The target is an N-acetyltransferase domain-containing protein from Enterococcus.

Target sequence: MKEHLMEVQVICYQKQVIGIVEAHEINYSLRSAYLSYWLDRNFQQKGIMSKAISDFLTYLYSSRSLKHFFLVINCQNTRSIRLAQKLGFHLEGYASEFQFEAQFLPDCYFFHLNYQP

Starting antibody Fv, numbered sequentially along each chain: VH: EVQLQESGPSLVKPSQTLSLTCSVTGDSIDLGFSSWIRKFPGNKLEYMGYISGSGRTKYHPSLKSRISITRDTSKNQYYLQLNSVTTEDTATYYCARSGLEYWGQGTSVTVSS VL: DIVLTQSPATLSVTPGDSVSLSCRASQSVINLLHWYQQKSHESPRLLIKYASELESGIPSRFSGSGSGTDFTLSINSVETEDFGMYFCQQQSSYPKTFGGGTKLEIK

Here is the predicted structure of the unmutated complex.
């Protein structure tokens, strides 16, 4: 049986949706998931995404028993690279090809977090 | 708690294939990248390549015609094969994981006739 | 390939001295530059990640600084256990590359 779930949470500020965090390609046997996120450009540089991802990780660990999290970040996306570092992700290296597409994507960094609550 | 251990021959003749094993405990090779690195006499380090948790590989361009990195997830082991070795392949070989945070103890390999 | 040039090649010091080791990259590596220590007959040990973040379990006398192309590893008050080889390593571009190393030795 193919067991993958998508978990999505919205980020709200003063009752307005300003972004999302999502977990996908969930593997319950390995306790792992890939993360994706988006934040409205008007709300960047305020620590909002860092807090939102931290809360999401706590939820995924506590409620879904997930422990290993991955981020695949375009090598030119300096803001997301710094965010991954701030959140404690270690850089594994370049990702070869992505699991979602048969086509090649731009060069990406592969980040891994072994979550420690 | 994560431990890596290299194993394989310490002496290989020129033109033969060097085959090494990395045994991993405390971590799953189905996750992240599993790398091989070597240190030449004179302390020069070379990143040789990796195999990912999904089984994809990427190799140093200078080695791509001779190198193969494979894995056996049921044994939690991954492997290095280096074909057509010469004396210039004499080095200490390391396996490493988690963004090169965890390293094996290294295995010294001499290529000589 | 990104070339990492470490200087000096050898640094002879007395325990208690403070030292700085240099690593220069042939092109920007942002802050994706890490520092390793390797003592005789041991494997490399991660000291500093992302140019300046001290790895867990590493003494606070170690510190790192720099970004882009110029990086420094500093050891405040060298202890006898610190003697050995020091390598920088970049993850900004494929393939990953290491510097040639700096040997820290007792005077």
């Amino acid at each position: 049986m193919k067991e993958h779930l998508m978990e999505v949470q919205v980020i709200c500020y003063q009752k307005q949706v300003i972004g999302i965090v999502e977990a996908h390609e969930i593997n319950y046997s390995l306790r792992s998931a890939y993360l994706s996120y988006w934040l409205d450009r008007n709300f960047q540089q305020k620590g909002i995404m860092s807090k939102a991802i931290s809360d999401f990780l706590t939820y995924l660990y506590s409620s879904r028993s997930l422990k290993h999290f991955f981020l695949v970040i375009n090598c030119q996306n300096t803001r997301s690279i710094r965010l991954a570092q701030k959140l404690g992700f270690h850089l594994e290296g370049y990702a070869s090809e992505f699991q979602f597409e048969a086509q090649f994507l731009p060069d990406c960094y592969f980040f891994h977090l072994n979550y420690q609550p | 708690e994560v431990q890596l251990q290299e194993s394989g021959p310490s002496l290989v003749k020129p033109s033969q294939t060097l085959s090494l094993t990395c045994s991993v405990t405390g971590d799953s090779i189905d996750l992240g990248f599993s790398s091989w690195i070597r240190k030449f006499p004179g302390n020069k380090l070379e990143y040789m390549g990796y195999i990912s948790g999904s089984g994809r590989t990427k190799y140093h361009p200078s080695l791509k015609s001779r190198i193969s990195i494979t894995r056996d997830t049921s044994k939690n082991q991954y492997y290095l094969q280096l074909n057509s070795v010469t004396t210039e392949d004499t080095a200490t070989y390391y396996c490493a994981r988690s963004g090169l945070e965890y390293w094996g103890q290294g295995t010294s390999v001499t290529v000589s006739s | 390939d990104i070339v990492l040039t470490q200087s000096p090649a050898t640094l002879s010091v007395t325990p208690g001295d403070s030292v700085s080791l240099s690593c220069r990259a042939s092109q920007s590596v942002i802050n994706l530059l890490h520092w390793y220590q390797q003592k005789s007959h041991e494997s490399p040990r991660l000291l500093i990640k992302y140019a300046s973040e001290l790895e867990s379990g590493i003494p606070s006398r170690f510190s790192g600084s720099g970004s882009g192309t110029d990086f420094t590893l500093s050891i405040n008050s060298v202890e006898t256990e610190d003697f050995g080889m020091y390598f920088c390593q970049q993850q900004s571009s494929y393939p990953k590359t290491f510097g040639g190393g700096t040997k820290l030795e007792i005077k």

All structures and effects on binding here are computed by a prediction model, not measured.

The first mutant changes VH F to L at position 33 and Y to F at position 50. It is a poorer predicted binder than the starting design, which remains the reference. VH F33 lies against target E92, G93, Y94 and F110; leucine keeps only E92 of these, adding a backbone hydrogen bond there and a contact with target F98. VH F50 meets target E97 but, lacking a hydroxyl, loses the hydrogen bond to the target Y94 backbone. Either loss could matter.

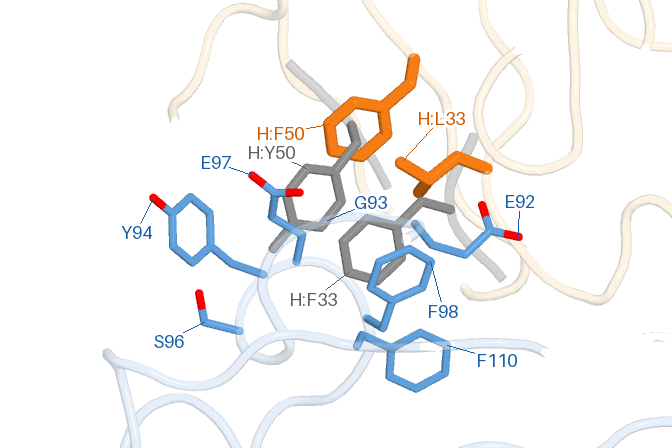
VH F to L at position 33 and Y to F at position 50, old side chains gray and new orange, with target residues including E92, Y94 and F110 in blue. Dashes in these pictures mark polar contacts in a single prediction; the text counts only contacts that most of the models share.

The second mutant combines VH F to Y at position 33, VH S to N at position 98 and VL E to M at position 53. Predicted binding is much weaker. VH Y33 touches target E92 and F98, leaving G93, Y94 and F110, while VH N98 stays against target H90. VL M53 reaches target Q85 and K86, but VL L32 and S92 lose target Y109, and VH L31 loses target L30. Such scattered losses suggest that the whole Fv shifts.

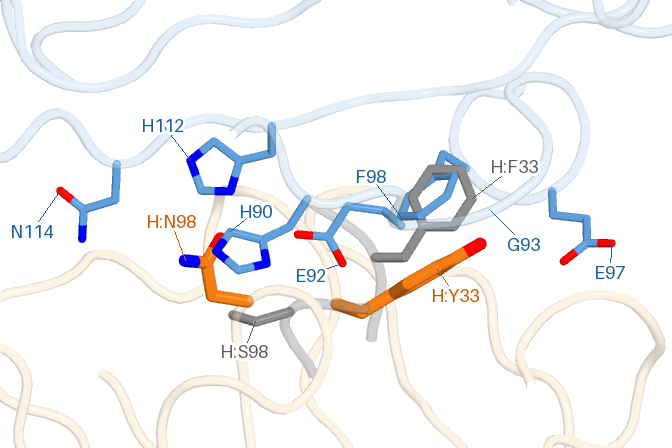
VH F to Y at position 33 and S to N at position 98, with target H90, E92 and F98.

VH D to L at position 30 and L to W at position 31 come with VL Y to Q at position 94. The predicted effect is strongly negative, and the mutant cannot be placed reliably. In the reference, both VH residues touch target L30, with VH L31 also against target H68 and F70, where tryptophan may be too bulky. Glutamine also removes the VL ring that meets target Y94.

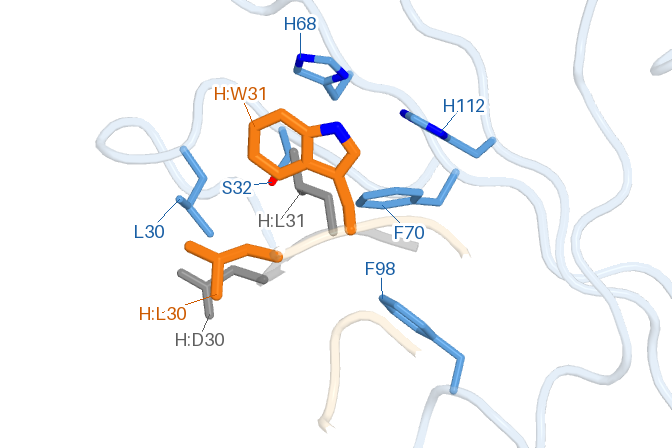
VH D to L at position 30 and L to W at position 31, with target L30, H68 and F70.

With VH S to E at position 98 and VL Y to S at position 94, the modelled interaction gets much weaker. No dependable arrangement emerges. VH S98 normally touches target H90, and a glutamate there might be repelled by nearby target E92. Serine at VL position 94 is also probably too small to cover target Y94.

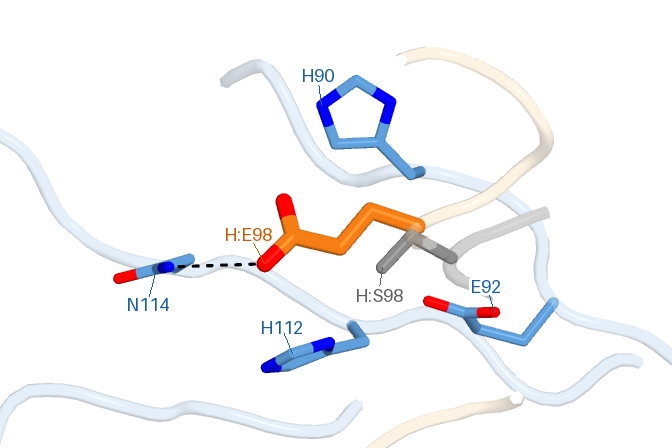
VH S to E at position 98, with target H90, E92 and H112.

Pairing VH D to K at position 30 with VL S to Y at position 92 is predicted to be harmless, and the reference stays. VH position 30 touches target L30 with either charge. VL position 92 bonds to target Y94 and Y109 through its own backbone, which probably explains why a larger side chain is tolerated.

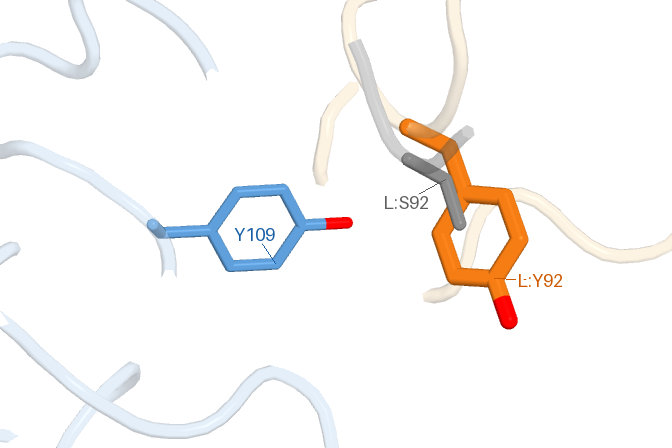
VL S to Y at position 92, with target Y109.

Changing VH L to K at position 31 and F to I at position 33 gives a much poorer predicted binder, with no trustworthy placement. Lysine brings a charge to the largely nonpolar patch of target L30, H68 and F70, while isoleucine removes the ring lying across target E92 to Y94. This mutant cannot separate the two effects.

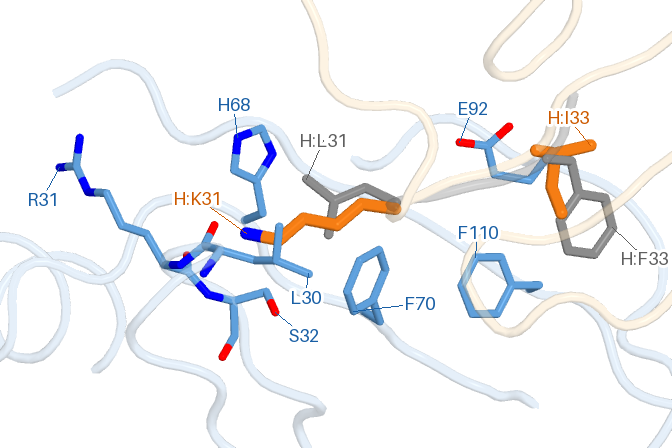
VH L to K at position 31 and F to I at position 33, overlaid on the reference pose, with target L30, F70 and F110.

The next mutant carries VH G to V at position 99, VL Y to V at position 50 and VL S to R at position 93. Predicted binding is far weaker, and the geometry is uncertain. Valine cannot reproduce the hydrogen bonds from VL Y50 to the backbone of target F89 and L91. Branching at VH position 99 may also disturb its backbone bond to target E92. VL S93 only grazes target Y94, so its contacts reveal little.

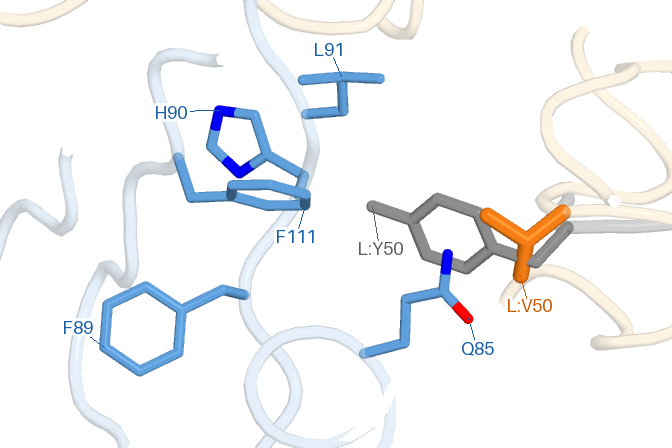
VL Y to V at position 50, overlaid on the reference pose, with target Q85, F89 and L91.

For VH F to L at position 33 together with VL L to Q at position 32, the predicted effect is strongly negative. The complex is too uncertain to read new contacts from. VL L32 normally rests against target L91 and Y109, a hydrophobic surface that may suit polar glutamine poorly, and the VH mutation may loosen the fit around target G93.

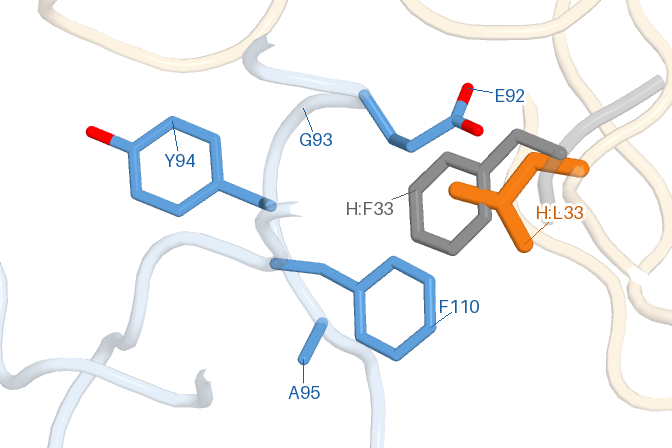
VH F to L at position 33, overlaid on the reference pose, with target E92, G93 and F110.

Combining VH F to Y at position 33 with VL Y to F at position 94 gives a better predicted binder, which becomes the reference. VH Y33 lies against target E92, G93 and F110 and gains a backbone hydrogen bond to E92. VL F94 keeps the contact with target Y94, and VH Y50 and K58 now close around that residue too, although VL K96 loses its bond to target E92. Fuller burial of target Y94 may explain the gain. VH Y33 also appears in the second mutant, so its company evidently matters.

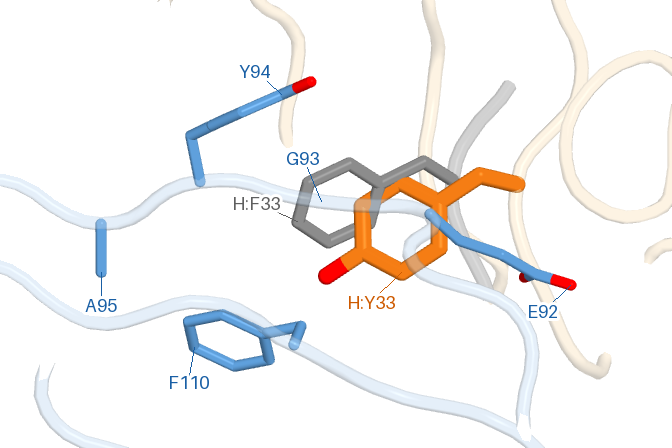
VH F to Y at position 33, with target E92, G93, Y94 and F110.

Adding VH S to R at position 54 and K to R at position 58 is predicted to be helpful, and both are carried forward. Where serine has no steady contact, VH R54 forms a salt bridge with target E25 and both lies against and hydrogen bonds to target Y34. Its length and charge appear to extend the interface, though the mutations are not tested separately. VH R58 trades target Y94 for P106. VH Y33 and VL K96 gain bonds to the target backbone, while VH L31 loses target F70.

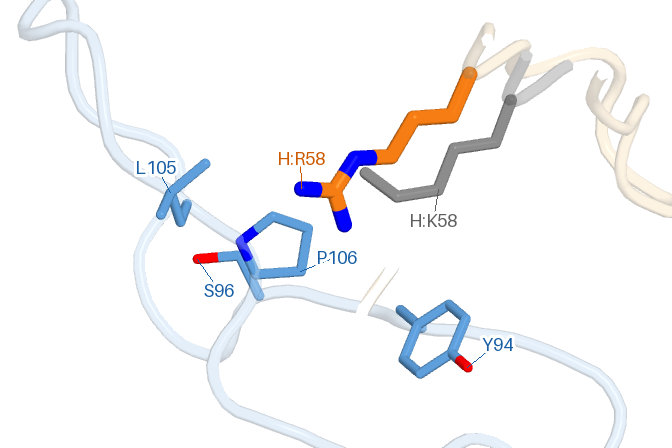
VH K to R at position 58, with target Y94 and P106.

VH L to G at position 31, VH R to N at position 54 and VL S to T at position 93 make the modelled interaction much weaker. The placement is unreliable. Glycine removes the side chain that meets target L30 and H68, and neutral asparagine cannot form the salt bridge with target E25. Both seem likelier causes than the conservative VL mutation at the edge of target Y94.

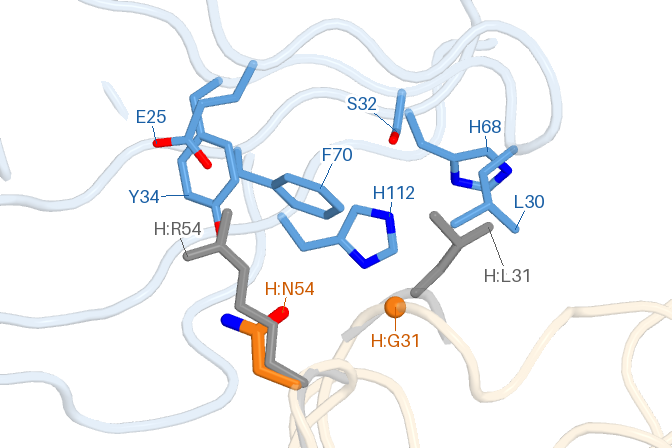
VH L to G at position 31 and R to N at position 54, overlaid on the reference pose, with target E25, L30, Y34 and H68.

With VH Y to M at position 33 and VL K to M at position 96, predicted binding is much weaker. VH M33 keeps its backbone bond to target E92 but loses target F110 and the bond to the target Y94 backbone. VL M96 lacks the amine that bonds to the target E92 backbone. New contacts with target E97 and F98 apparently do not compensate.

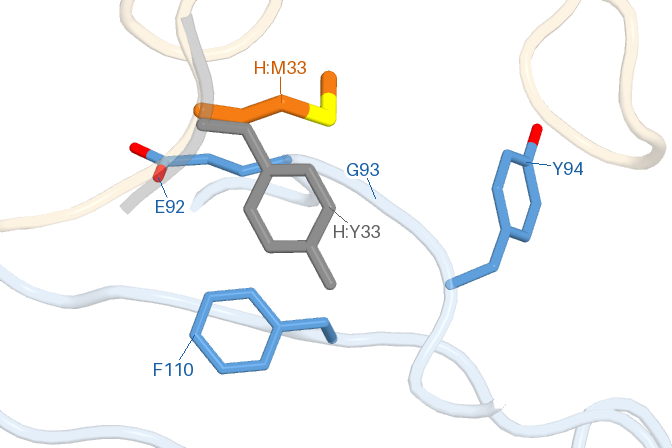
VH Y to M at position 33, with target E92, Y94 and F110.

Another mutant joins VH D to L at position 30, VH G to N at position 53 and VL S to F at position 92. The predicted effect is positive, and all three enter the reference. Unlike glycine, VH N53 hydrogen bonds to target Y34 and touches target F110. VH L30 retains the contact with target L30, and VL F92 the backbone bond to target Y109. The asparagine offers the most visible explanation, but either hydrophobic replacement could contribute.

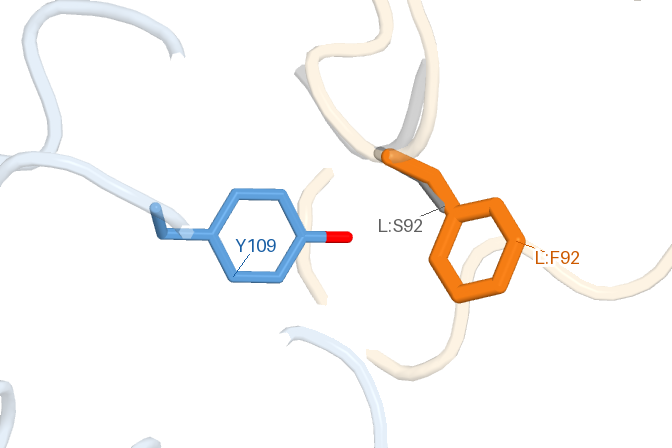
VL S to F at position 92, with target Y109.

Changing VL Y to F at position 50 and F to Y at position 92 leaves predicted binding about the same, and neither is kept. VL F50 gives up the bonds to the backbone of target F89 and L91 but sits against target Q85 and L91, suggesting that the ring matters more than its hydroxyl. VL Y92 preserves the backbone bond to target Y109.

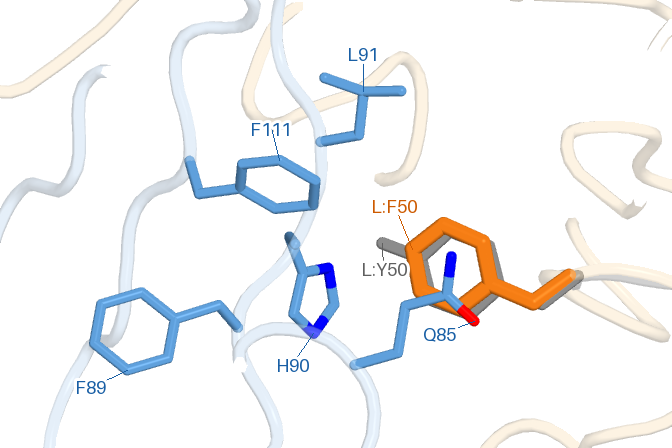
VL Y to F at position 50, with target Q85, F89 and L91.

VH Y to I at position 33 with VL F to M at position 92 has a roughly neutral predicted effect, so the reference stands. Isoleucine loses target Y94 but holds E92, G93 and F110, and VL M92 still bonds to target Y109. New bonds from VH S98 and VL Y50 to target H90 may offset the loss. A ring at VH position 33 thus seems dispensable here, which casts suspicion on VH K31 in the earlier isoleucine mutant.

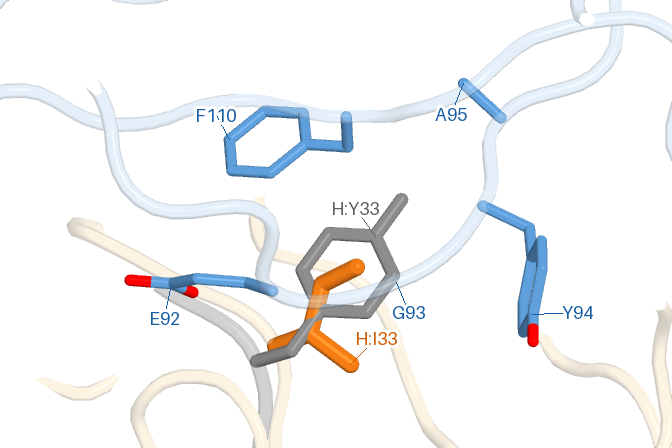
VH Y to I at position 33, with target E92, G93 and F110.

Three VH mutations, N to G at position 53, R to H at position 54 and S to K at position 98, yield a much poorer predicted binder. Glycine gives up target Y34 and F110. Histidine keeps a hydrogen bond to target Y34 but loses the salt bridge with E25. VH K98 reaches target H112 while VH L31 loses its backbone bond to that residue, so the lysine may merely displace an existing interaction.

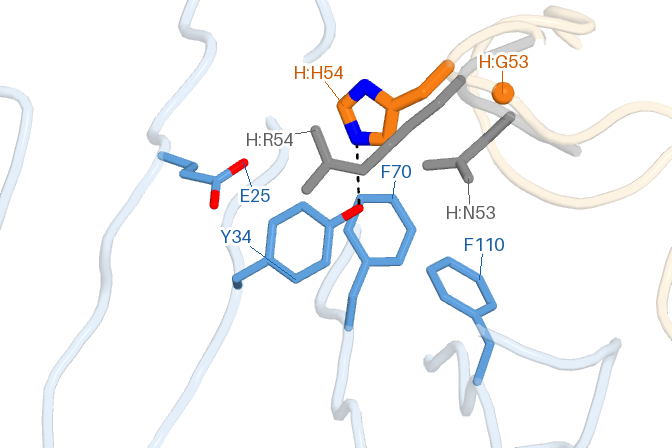
VH N to G at position 53 and R to H at position 54, with target E25, Y34 and F110.

VH N to S at position 53 together with VL S to G at position 93 is predicted to be harmful, and the reference is retained. The shorter VH S53 only brushes target Y34 and F110 and loses the hydrogen bond, supporting a role for asparagine's reach. VL position 93 remains marginal to target Y94, though glycine could loosen its loop.

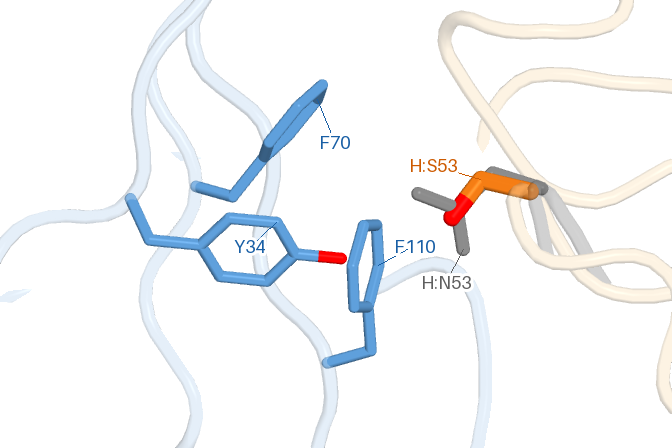
VH N to S at position 53, with target Y34, F70 and F110.

The best design overall is this reference, a far better predicted binder than the start, with a confidently modelled interface. Its new residues are VH L30, Y33, N53, R54 and R58, and VL F92 and F94.

Final sequence: VH: EVQLQESGPSLVKPSQTLSLTCSVTGDSILLGYSSWIRKFPGNKLEYMGYISNRGRTRYHPSLKSRISITRDTSKNQYYLQLNSVTTEDTATYYCARSGLEYWGQGTSVTVSS VL: DIVLTQSPATLSVTPGDSVSLSCRASQSVINLLHWYQQKSHESPRLLIKYASELESGIPSRFSGSGSGTDFTLSINSVETEDFGMYFCQQQFSFPKTFGGGTKLEIK

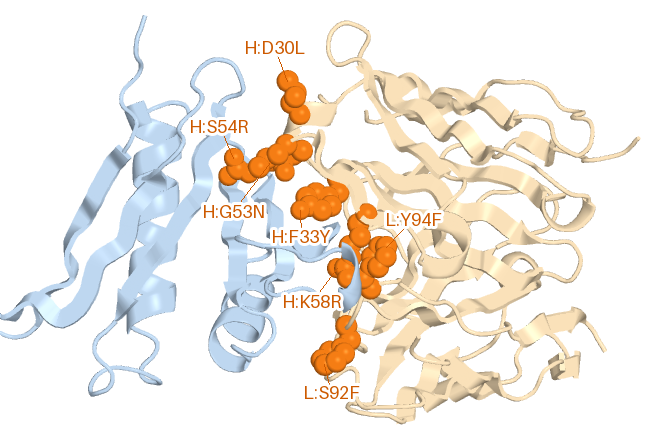
The whole final complex, with the target pale blue, the binder pale orange and side chains that differ from the start as orange spheres.

The predictions favor a binder that covers the target strand from H90 to Y94 and hydrogen bonds to its backbone. At VH position 33 they favor a side chain that reaches target G93 and F110, as tyrosine and isoleucine can. VH Y50 and VL K96 supply bonds to the strand, VL F94 meets target Y94 with a ring, and VL L32 gives hydrophobic cover to target L91 and Y109. Either tyrosine or phenylalanine serves at VL position 50. Beside the strand, the preferred residues are leucine at VH position 31 for target L30 and H68, asparagine at VH position 53 for target Y34 and F110, and arginine at VH position 54 for target E25 and Y34. VH position 30 and VL position 92 accept varied side chains.

The predictions disfavor replacing VH L31, enlarging VH S98, shortening VH N53 or R54, and removing the rings at VL positions 50 and 94. Mutants with leucine or methionine at VH position 33, or without VH Y50, VH G99, VL L32 or VL K96, also fare poorly. Each of these cautions is an inference from mutations made in combination.